Step-by-step notes on a 71-residue minibinder against MobA

The target is the molybdopterin-guanine dinucleotide biosynthesis protein MobA from Helicobacter, possibly a single domain of it.

Target sequence: MQELSCVLLCGGRSSRMQVQGQQFDKALLPFKDTTLLEHQHTKLKQWFQRVYISCKQPYSFKAAYLIEATSHFNPLVGMAHALSTLKAPLIFIPVDMPFISKESLLKLYENRPKACLIYLKSAEGFYLPNLCQLTALSYLKEALASGQEKVGALFQQIGFGVEVQESKEFSNLNTYIDYTEALNG

Starting binder: MRYAEMSDEDFDAFIREQARAGNMDKVFDALGKRGSVVIEIDDDKIVANFARYRRENGSRPSLEEIRRALQ

Folding the sequences together gives this model.
Amino acid sequence: MQELSCVLLCGGRSSRMQVQGQQFDKALLPFKDTTLLEHQHTKLKQWFQRVYISCKQPYSFKAAYLIEATSHFNPLVGMAHALSTLKAPLIFIPVDMPFISKESLLKLYENRPKACLIYLKSAEGFYLPNLCQLTALSYLKEALASGQEKVGALFQQIGFGVEVQESKEFSNLNTYIDYTEALNG
Amino acid sequence: MRYAEMSDEDFDAFIREQARAGNMDKVFDALGKRGSVVIEIDDDKIVANFARYRRENGSRPSLEEIRRALQ
Repeated sequence: MQELSCVLLCGGRSSRMQVQGQQFDKALLPFKDTTLLEHQHTKLKQWFQRVYISCKQPYSFKAAYLIEATSHFNPLVGMAHALSTLKAPLIFIPVDMPFISKESLLKLYENRPKACLIYLKSAEGFYLPNLCQLTALSYLKEALASGQEKVGALFQQIGFGVEVQESKEFSNLNTYIDYTEALNG
Repeated sequence: MRYAEMSDEDFDAFIREQARAGNMDKVFDALGKRGSVVIEIDDDKIVANFARYRRENGSRPSLEEIRRALQ
């Protein structure tokens, strides 16, 4: 797994959090003495050769930034852009899933021969972390050209889902309550 | 200048040079005209210039502003 590159997705539909009538970039939320994004980037750099931050504009710390200038809220757009630009197999991680474990990412890696896209699922549904081979790019482009917006539908159509037990590692920080609970443990 | 025609390496070097010099309006204009690109930021002065630009233009809140809003 160390030899793979990882892309940290910051620009998707769930990139904003509404708190008391204001919208905030989740990437900039205070987390573990830094920001959510910087925490995630530091953690992932221990597990992957390269970690890219997919975003519209660079953030204010040292990193590799994968810039996508077009406006979008669909993570499939960011995934297609990353595969097209980096031309390599990639693991995609959303910024708002700070507790994702190395062990769960290893399950993506270990199953990489089974399909062009490997994702994690449980009884509750699918999770966004996934591994794409470069061959997934053509399917992503086709889905986007046809107006496909449902990530889970595409994952089920072209991917292989690895069964995992639901746990806190797959929690997204979607609401202020989710975020405050994550801070307190 | 034709940003879309530059090599990836030349464009990255241009962005880093302009960002280090503090020419942030030119940086964002070039990024917008280029579209898709990988940019490496490995310089403290570049980081500081991005941070200053964002404070002055209100495009991203500081950590303190976020903390105040979250209480």

Every structure and every binding outcome below was computed, and none was measured.

The first step, L63Y + R67I, changed two residues on the binder's helix 4. Leu63 had rested on the target's Thr35, and Arg67 had lain against the target's Pro30. The pair was computed to be about neutral, so the starting design remained the best design so far. In the model, Tyr63 moved to the target's Tyr179 and Ile67 to its Tyr176. Each residue had traded one contact for another, which may be why little changed overall.

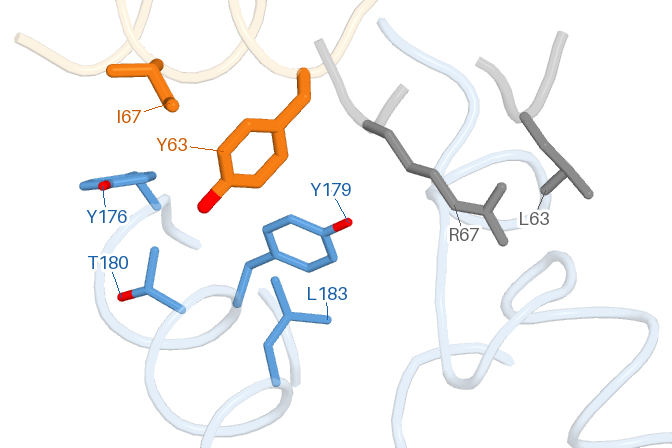
L63Y + R67I near the target's Tyr176, Tyr179, Thr180 and Leu183, with the old side chains in gray, the new ones in orange and the target's residues in blue; the old binder is laid onto the new pose. Each close-up shows one of several predicted models, with close polar atoms joined by dashes; the text goes by what most predictions agree on, which may be fewer bonds.

Next came I41Q, on the binder's strand 1. Ile41 had pressed against the target's Pro58 and Tyr65, while its backbone paired with that of the target's Ala63. The swap was disfavored by the calculation and was dropped. The model of the variant was too uncertain to read contacts from. A plausible reason is that glutamine puts a polar amide where a greasy side chain had met Pro58 and Tyr65.

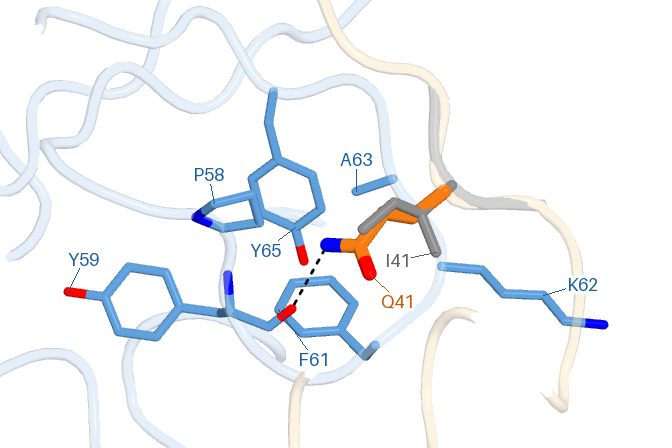
I41Q with the target's Pro58, Tyr59, Phe61, Lys62, Ala63 and Tyr65.

F50P was a swap within the binder's helix 3, where Phe50 had covered the target's Pro58. It was predicted to destabilize the complex by a large margin, and Phe50 was kept. No dependable placement came out of the model. Proline fits poorly inside a helix and also removes the aromatic ring, so either effect could be to blame.

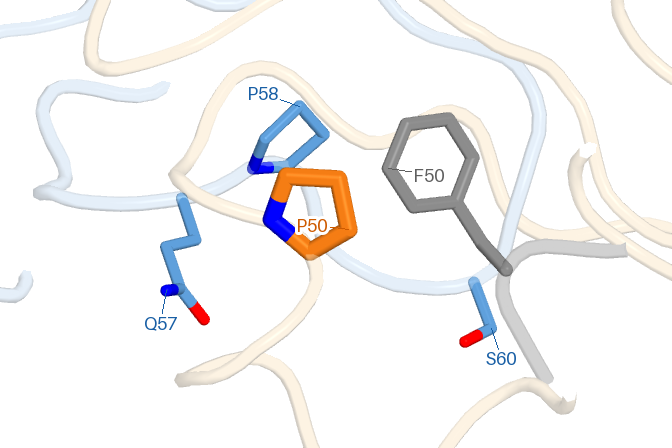
F50P with the target's Gln57, Pro58 and Ser60, the variant laid onto the earlier design's pose.

The step after that was L31G, on helix 2 of the binder. Leu31 had also sat on the target's Pro58. Predicted affinity was far lower, so the leucine stayed. The variant's contacts could not be read with any confidence. Glycine has no side chain to offer Pro58, and it tends to loosen a helix, which together probably account for the drop.

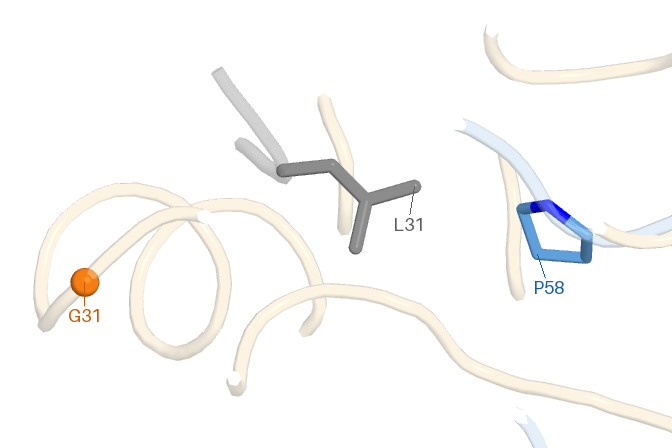
L31G with the target's Pro58, the variant laid onto the earlier design's pose.

I66T returned to helix 4. Ile66 had reached four of the target's residues: Phe24, Leu28, Leu29 and Pro30. The swap was predicted to stabilize the complex, and the design carrying Thr66 became the best design so far. Threonine, which is smaller and more polar, kept only Phe24 and Pro30, and the binder's Pro61 lost its own touch on Phe24. The contact list got shorter, so it does not explain the gain.

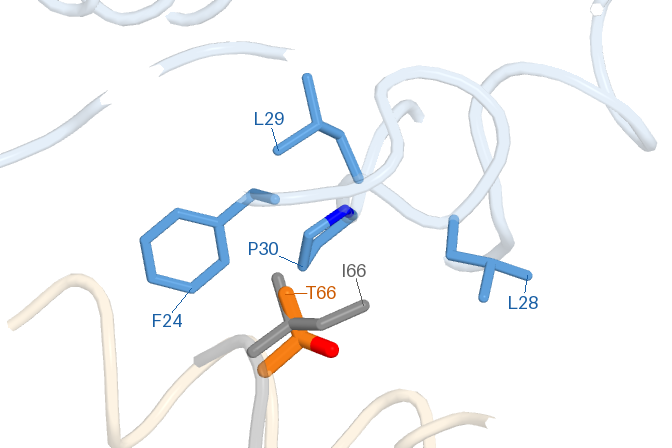
I66T with the target's Phe24, Leu28, Leu29 and Pro30.

With Thr66 in place, R67F was tried one position along. Arg67 still lay against the target's Pro30. The swap was computed to be unfavorable and was not kept. Yet Phe67 touched more of the target than arginine had, holding Pro30 and adding Tyr176 and Tyr179, while the neighboring Thr66 lost Pro30. That lost contact may be part of the cost, but the contacts as a whole do not account for the result.

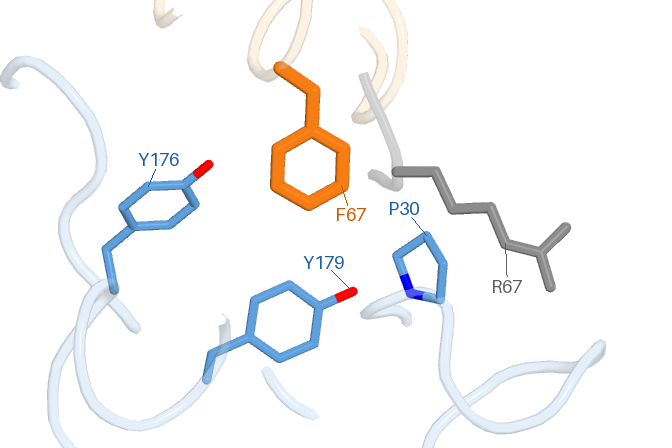
R67F with the target's Pro30, Tyr176 and Tyr179, the old binder laid onto the new pose.

D42K reversed a charge in the loop after the binder's strand 1. Asp42 came only marginally close to the target's Lys62. Even so, the calculation strongly disfavored the swap, and Asp42 was retained. The variant gave no trustworthy interface. The likeliest reason is charge: a lysine here would face another lysine, where an aspartate offers the opposite sign.

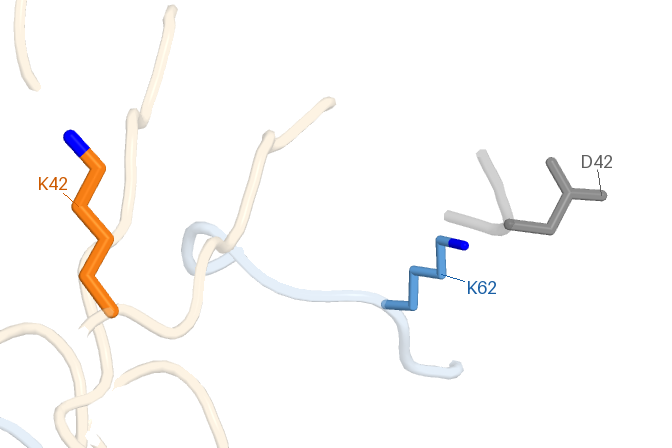
D42K with the target's Lys62, the variant laid onto the earlier design's pose.

V47H was a swap on helix 3. In the best design so far, Val47 nestled against the target's Phe61 and Lys62. Predicted affinity came out much lower with histidine, and the valine was kept. The new side chain's position could not be modelled reliably. Histidine is larger and more polar than valine, which probably suits this snug, mostly greasy contact badly.

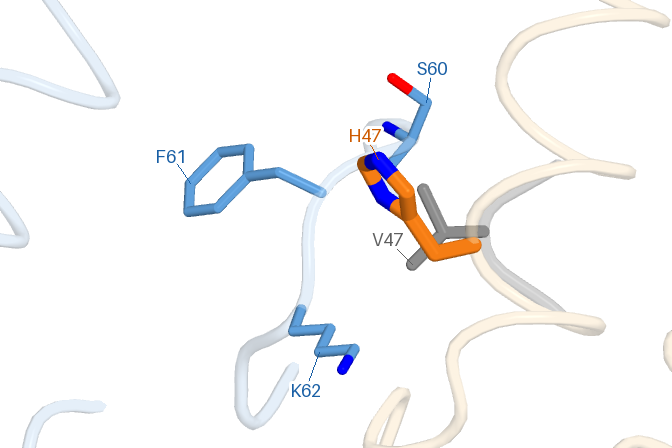
V47H with the target's Ser60, Phe61 and Lys62.

L31Y + D43E paired a helix 2 swap with one in the loop. Leu31 now made only a marginal contact with the target's Pro58, and Asp43 was similarly distant from Lys62. Together the two swaps were predicted to be strongly destabilizing, and neither was carried forward. No contacts could be assigned to them. Aspartate to glutamate keeps the charge, so the bulk of tyrosine is the easier suspect, but this step cannot separate the two.

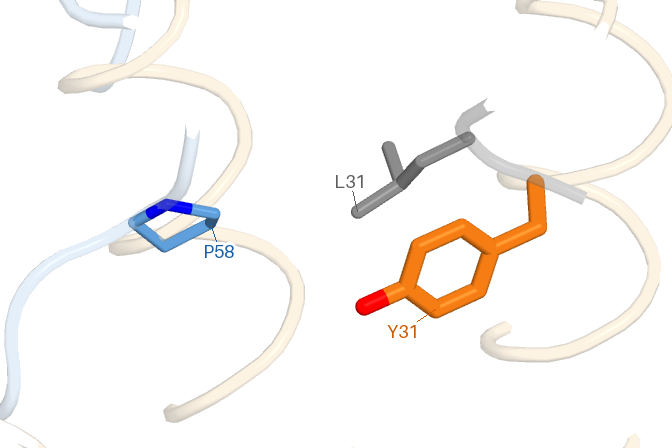
L31Y with the target's Pro58, the variant laid onto the earlier design's pose.

S36R + F50N combined strand 1 and helix 3. Ser36 had hydrogen-bonded to the target's His81, and Phe50 had covered Pro58. The pair was computed to be highly unfavorable, and the best design so far was unchanged. Again the pose was too uncertain to interpret. Asparagine gives up the aromatic surface that met Pro58, and arginine is far bulkier than serine; either or both may have contributed.

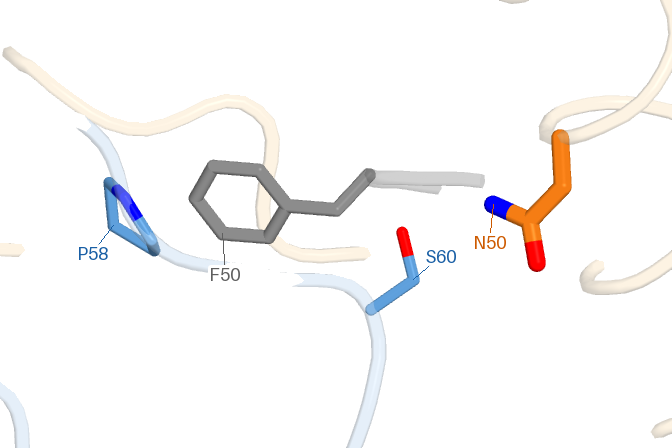
F50N with the target's Pro58 and Ser60, the variant laid onto the earlier design's pose.

R54Y followed, further along helix 3. In the best design so far, Arg54 only grazed the target's Ser60. This swap was strongly favored by the calculation, and Tyr54 was carried forward. Its side chain hydrogen-bonded to the backbone of the target's Pro58. Nearby, Val47 gained Ser60 and Arg60 gained Gln57, while Leu70's backbone lost a hydrogen bond to Tyr176. Tyrosine probably helps by pairing an aromatic ring with a hydroxyl that can bond to exposed backbone.

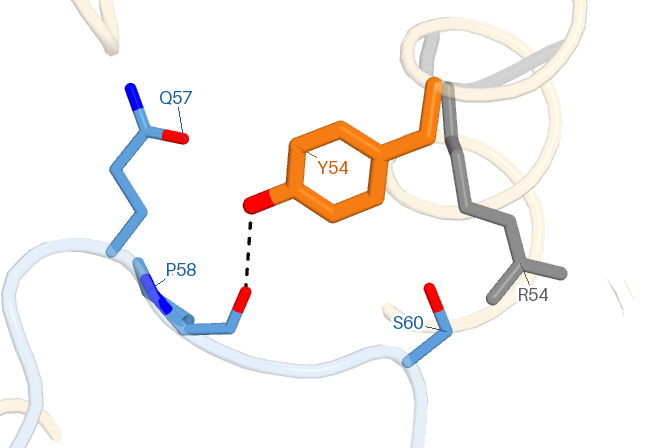
R54Y with the target's Gln57, Pro58 and Ser60.

Y54W + L63Y tested a larger ring at the same position along with a helix 4 swap. Tyr54 held the backbone of Pro58, and Leu63 now lay against the target's Pro30, Thr34 and Thr35. Predicted affinity was lower, so both swaps were set aside. Trp54 kept the hydrogen bond and added Gln57, whereas Tyr63 lost Thr35. Phe50 gained Ser60 and Leu70 regained its bond to Tyr176, but Ile41 lost Pro58, Val47 lost Ser60 and Arg60 lost Gln57. The added bulk may have disturbed these neighbors, though the two swaps cannot be told apart.

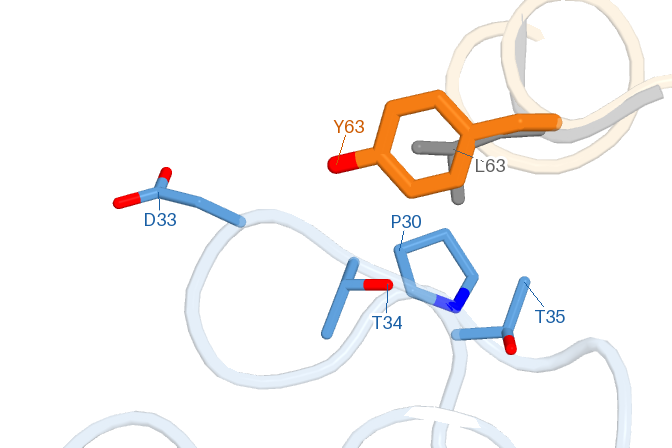
L63Y with the target's Pro30, Asp33, Thr34 and Thr35.

V37A + I39V trimmed two side chains on strand 1. The backbones of Val37 and Ile39 paired with those of the target's Ile67 and Tyr65, and Val37's side chain also rested on Ile67. The pair was computed to be favorable, and both swaps joined the best design so far. The two backbone pairings survived, although Ala37 gave up its side-chain contact. Between them, Val38 left Tyr52 for Leu66 and Thr85. Smaller side chains may let the strands settle together more easily, but the credit belongs to the pair.

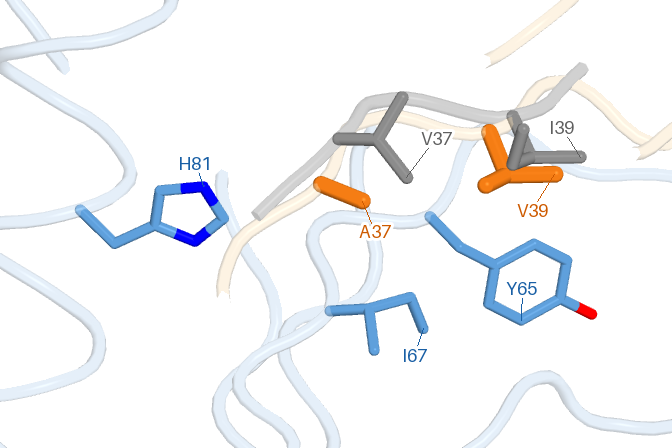
V37A + I39V with the target's Tyr65, Ile67 and His81.

F28V + E40D shortened one residue on helix 2 and one on strand 1. Phe28 had covered the target's Gln57; Glu40 had formed a salt bridge with Arg50 and touched Ala64. The calculation saw no real difference, and the best design so far stood. Val28 scarcely reached Gln57, and Asp40 lost Ala64 but kept the salt bridge. That retained charge pairing may explain why so little was lost.

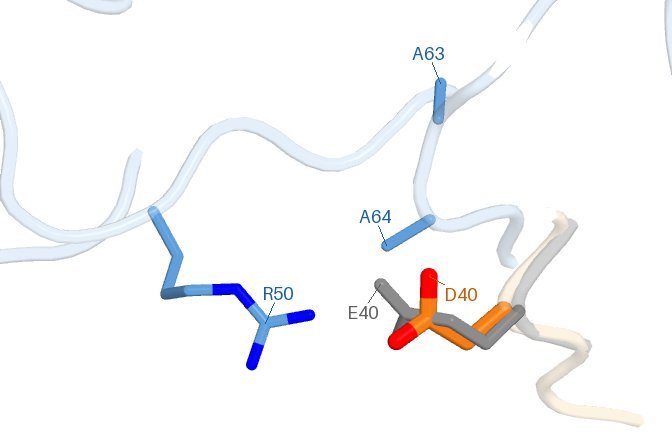
E40D with the target's Arg50, Ala63 and Ala64.

G32V + L70W enlarged a residue at the end of helix 2 and another on helix 4. Gly32 lay just within reach of the target's Ala69, and Leu70 rested on Val19, Phe24 and Pro30. Predicted affinity was essentially level, so neither swap was adopted. Val32 met the target's Thr70, and Trp70 kept Leu70's contacts while adding Leu29, Tyr176 and Tyr179. The binder's Pro61 gained Phe24 as its Ala69 lost it. Wider contact brought no predicted gain, and the contacts do not show why.

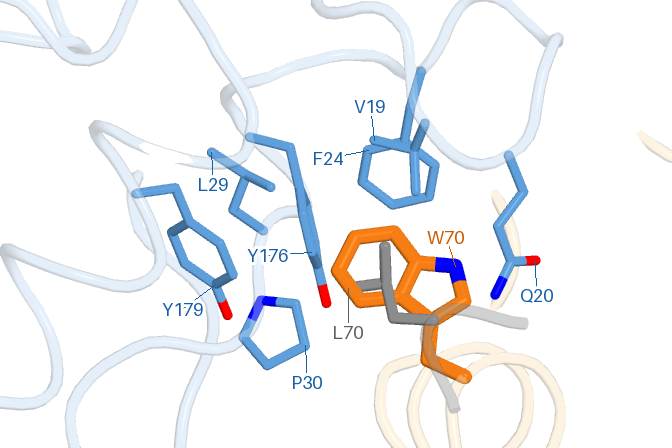
L70W with the target's Val19, Gln20, Phe24, Leu29, Pro30, Tyr176 and Tyr179.

The overall best was therefore the design carrying I66T, R54Y and V37A + I39V, with a predicted affinity far higher than that of the start.

Final binder: MRYAEMSDEDFDAFIREQARAGNMDKVFDALGKRGSAVVEIDDDKIVANFARYYRENGSRPSLEETRRALQ

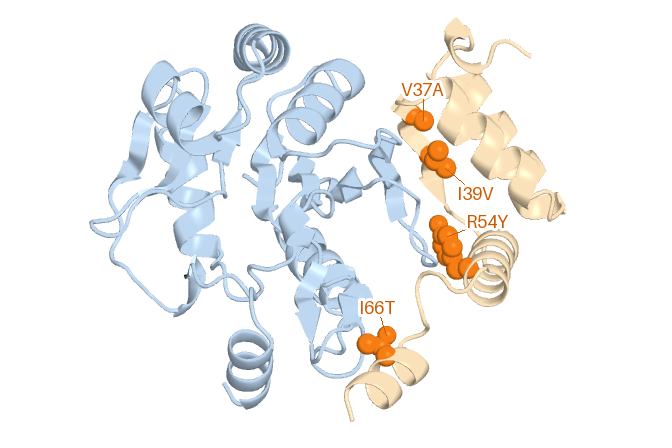
The whole final complex, with the target in pale blue, the binder in pale orange and the side chains that differ from the start as orange spheres.

Taken together, the predictions favor a binder that lines a strand up with the target's Ala63 to Ile67 and surrounds it with greasy and acidic side chains. On that strand, position 41 needs a greasy residue rather than glutamine, while alanine at 37 and valine at 39 were favored as a pair. Around the target's Pro58, they favor leucine at 31, phenylalanine at 50 and tyrosine at 54. Glycine at 31 and proline at 50 were costly on their own; tyrosine at 31, asparagine at 50 and tryptophan at 54 lost only in company. Valine at 47 should not become histidine.

Acidic residues suit the target's basic ones: Asp44 pairs with Lys62 and Glu40 with Arg50, and a lysine at 42 is best avoided. Against Phe24 and Pro30, threonine at 66 was preferred to isoleucine, and arginine at 67 to phenylalanine. Tyrosine at 63 brought no gain in either pairing, and tryptophan at 70, tried alongside G32V, made no clear difference. More contact was not reliably better here.